Mutating a helical minibinder against a DUF3277 family protein

The starting design was a 75-residue minibinder that laid its first two helices against a DUF3277 family protein, with its third helix mostly clear of the interface. All structures and binding effects described here came from computation, not from experiment.

Target sequence: MQSMTTYDAKEVSTIIDNVVQFGFQDGDMVSFSKDNSYIEVQTDAQGQSSAAKNNDNLGTFTINLSQNSPCNKQLMALANGRKEFAISVTHSTEKAWASKAYIEKTPDGSFGKGVPTRSYTIKALDYKHEYN

Starting binder: SEEERRNMRDILRLARRFARVYEGASKEALAKRSPMGEEYLDRRLANNADPDGASAELRRIFRMADDYLDAIEAD

A model of the two together, with the target as the first chain:
Amino acid sequence: MQSMTTYDAKEVSTIIDNVVQFGFQDGDMVSFSKDNSYIEVQTDAQGQSSAAKNNDNLGTFTINLSQNSPCNKQLMALANGRKEFAISVTHSTEKAWASKAYIEKTPDGSFGKGVPTRSYTIKALDYKHEYN
Amino acid sequence: SEEERRNMRDILRLARRFARVYEGASKEALAKRSPMGEEYLDRRLANNADPDGASAELRRIFRMADDYLDAIEAD
């Protein structure tokens, strides 16, 4: 019987606007999700049920950089310039990507004893997610 | 084009290498080499903004990234 594969965080690769990301904060480095369900089910006033496909491809990525990551310079510029860019997050088991994404806003800021996190929320218009 | 495909392959290779090297590196090594990482990224972003700067300069910039990662691994 084959065992389950080993998960290794160092196999996660993130590329934003064709630039490799590095200097992530400890913990969750990046996350991704589809915003809306693929199938919407509804029942009319007469009790007839129908299903409609949801054809939107809206998605959300969250990127957690350490405050001292050089990559903050890039992401802050993309956010302030309201620039559209491509993003991909790839692991040996799955990938998520979009060619039309925007950073929603600049991250909340803080300074403290330890190196704080800078979190970016990225909204994608053509989100795709596949297992490999 | 073949040049664009080669550049994309290098970007993907570097993405995997950054992930591996950063995961294995000590905080001391990363701090010691931080200026190299900053210099690489400044040049990478300037090239990204330059409509004419993609090919020969980009290969030099990719070498800077590999040199940065080599230095981290040596520490």

Residues below belong to the binder unless marked as the target's. On helix 1, I11 and A15 rested on target I15, while A15 and F18 covered target V20. F18, Y22 and helix 2's Y40 gathered around target F22, an aromatic loop residue. Also on helix 2, L41 and L45 met a helical patch at target P70, C71 and Q74. R44 and N48 hydrogen-bonded to the loop at target N18 and D17, and K27 and D42 formed salt bridges with target D26 and K73, respectively.

The first step combined E23Q and Y40N. E23 had leaned on target K10, and Y40 on target F22. Predicted affinity decreased sharply, and the binder could not be placed reliably. Losing a ring beside target F22 was a plausible cause, though the lost charge at position 23 may have contributed.

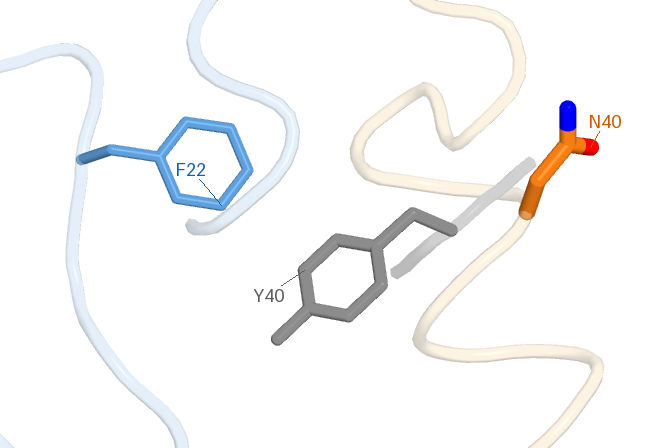
Y40N overlaid on the earlier pose beside target F22, with the old side chain gray, the new one orange and the target blue. In every panel, a dashed line is a polar contact in that particular model; the discussion ignores those that don't recur across predictions.

Next came A15R and Y68F. A15 had sat against target I15 and V20, with a backbone hydrogen bond to target S13, while Y68 on helix 3 only grazed target F22. The pair was predicted to impair binding severely, leaving no dependable pose. Arginine probably could not fit where alanine let the helix lie close to the target.

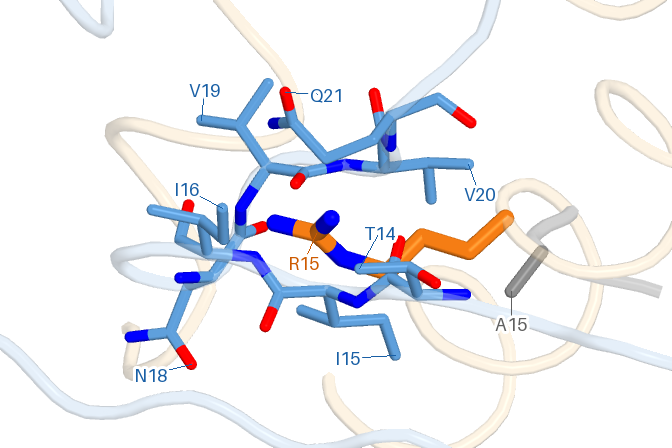
A15R on the earlier pose, among target T14, I15, I16 and N18 through Q21.

M8T and Y22W changed a methionine that brushed target N18 and a tyrosine that lay on target F22 and G23. The predicted effect was strongly negative, and the binding geometry became uncertain. Tryptophan may have been too bulky for that loop, but it was not tested alone.

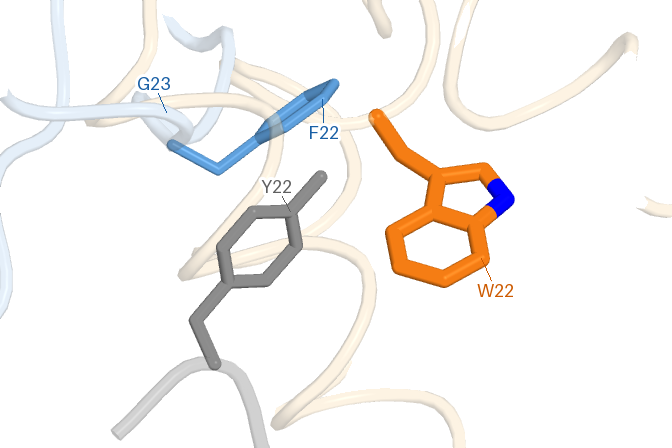
Y22W superimposed on the earlier pose, with target F22 and G23.

The next step paired L12R, on helix 1 and just within reach of target I15, with R63K, on helix 3 and without lasting target contact. Predicted affinity increased, so this became the best design so far and both mutations were carried forward. R12 still only skimmed target I15, but L41 now also reached target F22. The mutated residues' own contacts did not explain the gain.

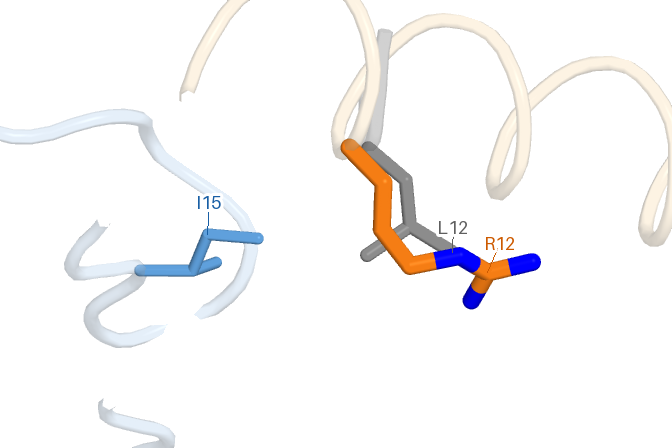
L12R next to target I15.

A29V and P35A followed, both on helix 2 at positions that did not consistently touch the target. They were predicted to stabilize the complex and were kept, giving a new best design so far. Neither new residue engaged the target, although L45 gained packing against target K73. Replacing proline restores a backbone NH and may have helped the helix settle, but the valine could also have mattered.

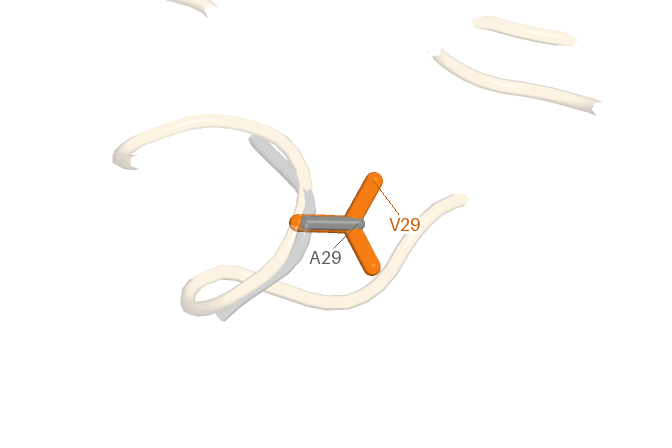
A29V, with no target residue near enough to show.

On that background, A19R and E23N altered helix 1. By now A19 only lightly touched target K10, V12 and S13, and E23 hydrogen-bonded to the backbone of target G23. The predicted effect was negative, and neither was kept. R19 packed against target K10, E11 and V12, and N23 bonded to the backbone of target K10. Despite some gains elsewhere, L41 lost target F22, L45 lost target V19, and N48 lost a hydrogen bond to target D17. The new helix 1 contacts seemed to come at helix 2's expense.

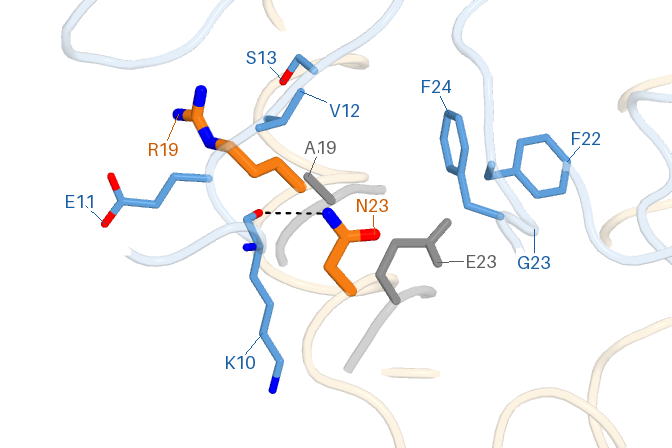
A19R and E23N with target K10 through S13 and F22 through F24.

L41M was tried with A49D. L41 had nestled against target F22, P70 and C71, whereas A49 had no regular partner. Predicted affinity was essentially unchanged, so the best design so far stood. M41 kept leucine's contacts and added target V19, and D49 just reached target K83. Another flexible hydrophobic side chain could apparently do leucine's job.

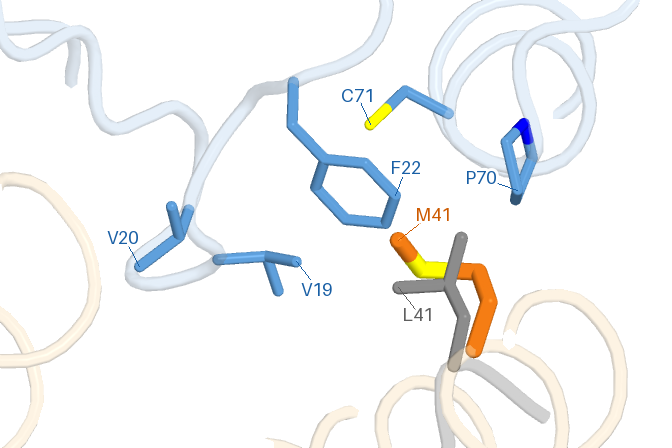
L41M among target V19, V20, F22, P70 and C71.

Y22F then removed the hydroxyl from the ring lying on target F22 and G23, while R44W replaced the arginine that bonded to the backbone of target N18 and rested on target V19. Together they were predicted to destabilize the complex greatly, and no convincing arrangement emerged. A rigid indole probably could not reproduce arginine's reach and hydrogen bonding, and the hydroxyl may have counted too.

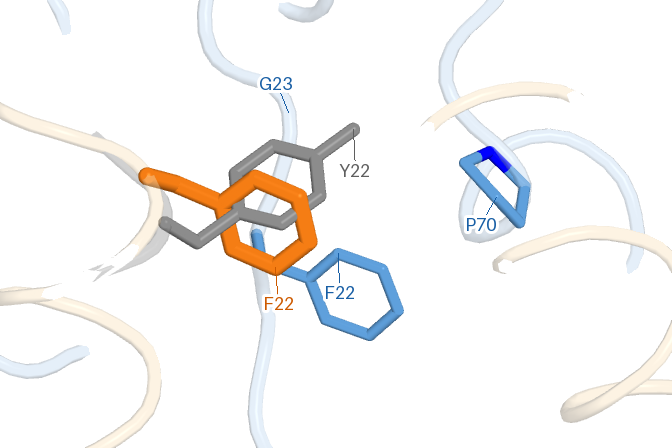
Y22F placed on the earlier pose, near target F22, G23 and P70.

In the step with R20W and L41N, the arginine had made only glancing contact with target K10, while the leucine had covered target F22, P70 and C71. Predicted affinity decreased steeply, with no trustworthy pose. Since methionine had been tolerated at 41, a short polar amide on that greasy patch was the likelier culprit.

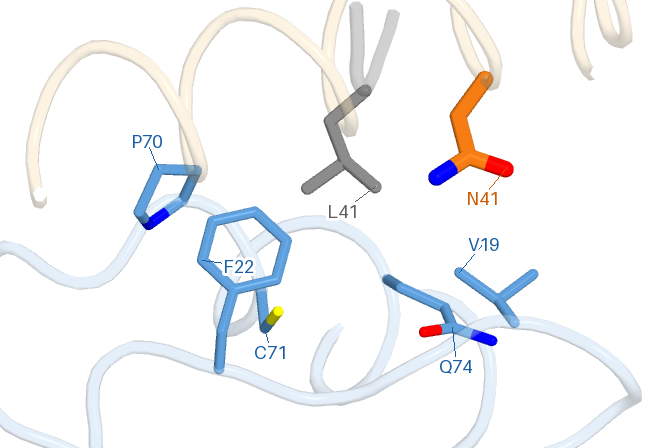
L41N overlaid on the earlier pose, with target V19, F22, P70, C71 and Q74.

E23W and L45H replaced the glutamate bonded to the backbone of target G23 and the leucine lying across target V19, K73 and Q74. This was predicted to impair binding badly, and the binder's position was left unresolved. Tryptophan may have crowded the loop, or the more polar histidine may have suited leucine's site poorly.

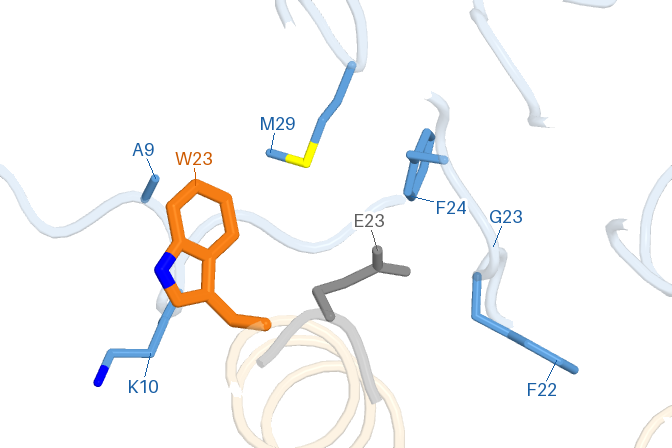
E23W with target A9, K10, F22, G23, F24 and M29.

F18M and Y22F both concerned the aromatic cluster, where F18 touched target V20 and F22, and Y22 touched target F22 and G23. A large decrease in predicted affinity followed. M18 kept the same partners and Y68 moved against target F22, but the binder's new F22 no longer packed against target G23. Such modest changes hardly explained the loss, though they hinted that exact side-chain shape mattered here.

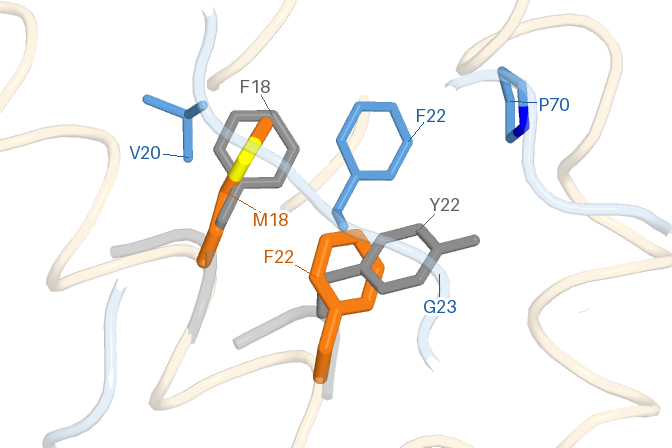
F18M and Y22F beside target V20, F22, G23 and P70.

I11E and A19E put acids on helix 1, where I11 had covered target I15 and N18, and A19 had grazed target K10, V12 and S13. The predicted effect was heavily negative. The binder shifted, with its E11 bonding to the backbone of target V20 and its E19 to that of target G23 and F24. Meanwhile A15, L41 and L45 lost target I15, F22 and V19, respectively. New hydrogen bonds apparently did not repay the lost hydrophobic packing.

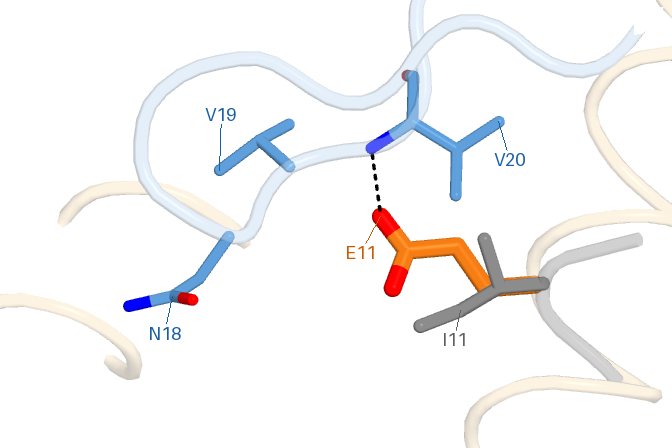
I11E near target N18, V19 and V20, with the old binder overlaid on the new pose.

F18A and E23D shortened two side chains, removing the ring on target V20 and F22 and pulling in the acid that reached target G23. The complex was predicted to be much less stable, and no clear binding mode remained. Alanine likely left a hole in the aromatic cluster, though aspartate's share was unknown.

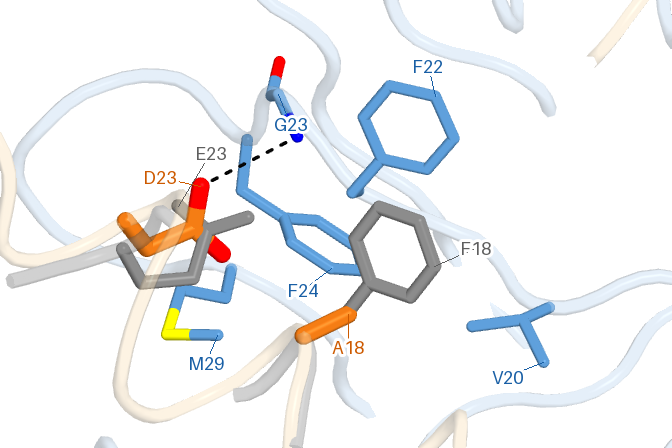
E23D and F18A with target V20, F22, G23, F24 and M29.

R12L restored the original leucine at the fringe of target I15, and A19Q lengthened the alanine near target K10, V12 and S13. Predicted affinity decreased markedly. L12 remained peripheral, Q19 lay against target K10 and M29, and L41 lost target F22. That contact had appeared with R12 but had also vanished in other variants enlarging A19, so either mutation could have been responsible.

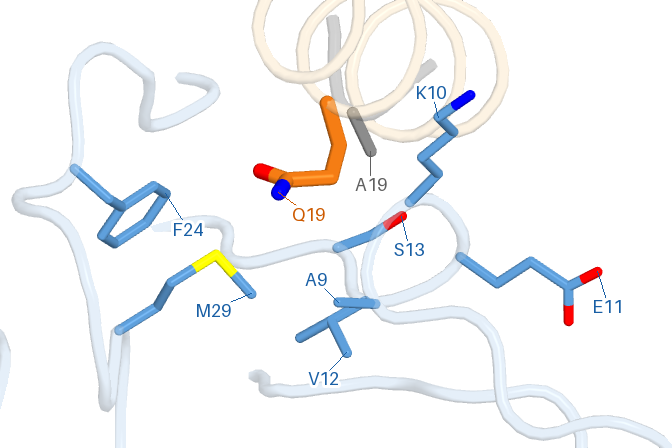
A19Q among target A9 through S13, F24 and M29.

E23K reversed the charge beside the backbone of target G23, and L45F enlarged the leucine on target V19, K73 and Q74. The combination was predicted to impair binding greatly. K23 lay against target K10 instead, and F45 kept target Q74 but traded its other partners for target A77. The lost hydrogen bond and the ring's different fit were both plausible causes.

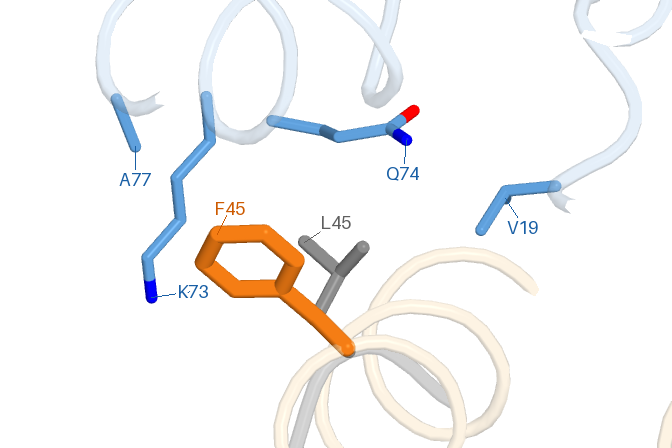
L45F with target V19, K73, Q74 and A77.

F18M returned alongside R44A, changing the ring on target V20 and F22 and the arginine on target N18 and V19. The predicted effect was large and negative, with no reliable placement. Alanine cannot supply arginine's side-chain hydrogen bond, so both helices may have loosened their hold on the same loop.

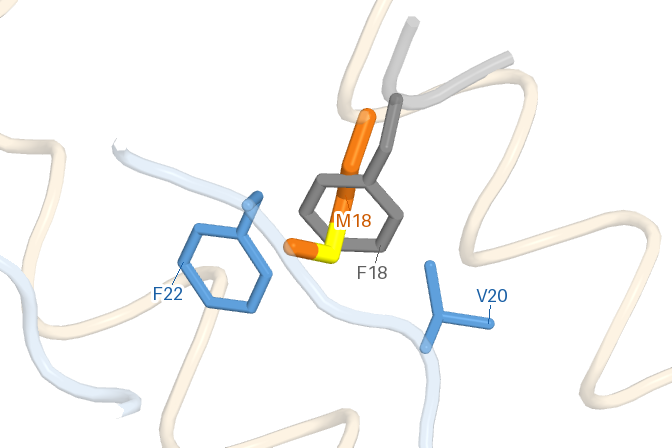
F18M superimposed on the earlier pose, by target V20 and F22.

K27Y and R44P both fell on helix 2. K27 by then only brushed target D26, while R44 still held target N18 and V19. They were predicted to destabilize the complex severely. Y27 skimmed target N68, P44 had no stable partner, and the binder moved, pulling A15 off target I15 and V20 while E38 gained a salt bridge to target K73. Proline probably distorted the helix besides removing arginine's contacts.

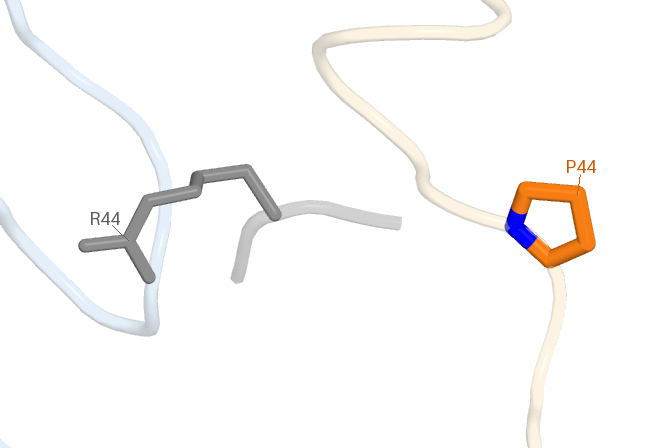
R44P with the old binder overlaid on the new pose and no target residue close enough to draw.

M8D and A19D changed residues with only faint contacts, M8 to target N18 and A19 to target K10, V12 and S13. Predicted affinity decreased a great deal. D8 made no lasting contact, while D19 touched target K10 and bonded to the backbone of target E11. The contacts gave no clear explanation, though stripping water from a carboxylate may have been costly.

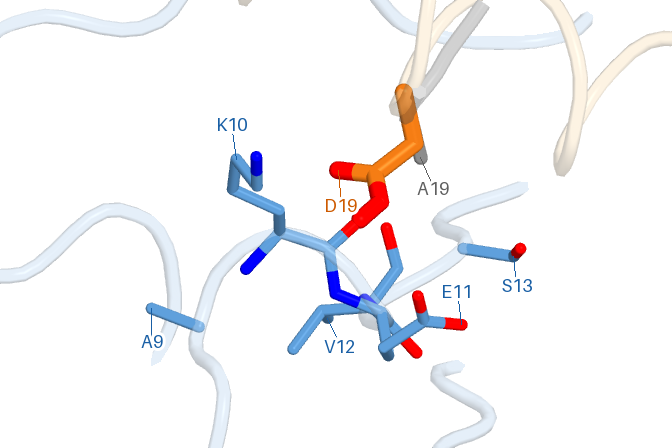
A19D beside target A9 through S13.

R44V and L45E replaced neighbors that together spanned target N18, V19, K73 and Q74. They were predicted to impair binding drastically, and the model gave no credible pose. Valine lacks arginine's hydrogen-bonding group, and any attraction between glutamate and target K73 was presumably too little to offset the lost packing.

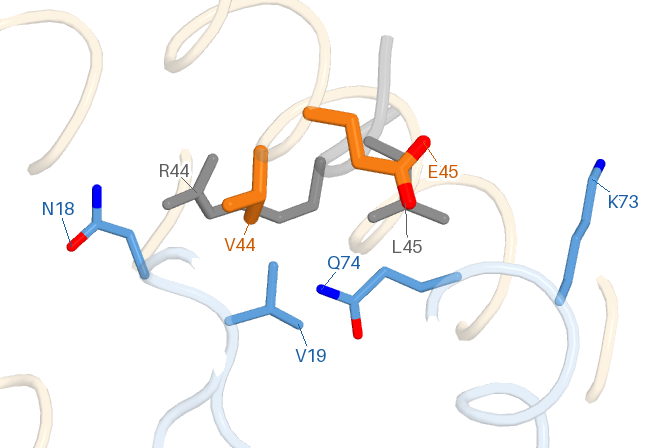
L45E and R44V with target N18, V19, K73 and Q74.

The best design overall carried L12R, A29V, P35A and R63K. It was predicted to bind far better than the start, with a confidently modelled interface.

Final binder: SEEERRNMRDIRRLARRFARVYEGASKEVLAKRSAMGEEYLDRRLANNADPDGASAELRRIFKMADDYLDAIEAD

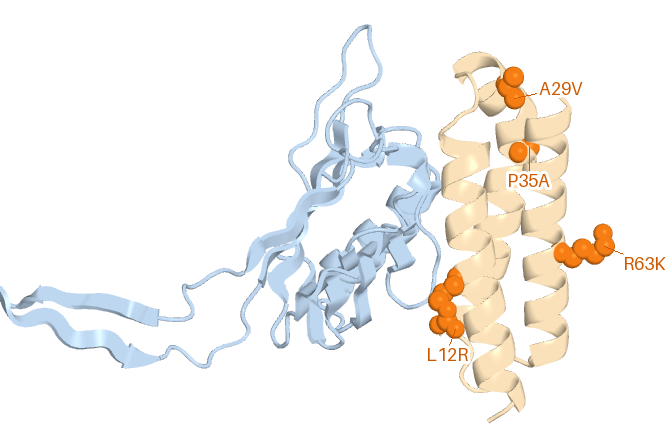
The whole final complex, with the target pale blue, the binder pale orange and the mutated side chains as orange spheres.

The predictions favored a binder that covered the target loop from D17 to G23 with hydrophobic side chains and edged it with polar contacts. That meant F18, Y22 and Y40 as aromatics around target F22, hydrophobic I11 and small A15 over target I15, leucine or methionine at 41 against target P70 and C71, and leucine at 45. On the polar side, the best design kept R44, N48 and E23 bonded to the backbone of target N18, D17 and G23, respectively, and D42 paired with target K73.

The predictions disfavored variants that enlarged A15 or A19, altered the aromatic cluster, replaced E23 or R44, or put polar side chains at 11, 41 or 45, even when new contacts appeared. Because mutations came in pairs, these preferences for single positions remained inferences. The predicted gains came from changes at or beyond the edge of the interface that left its central side chains intact.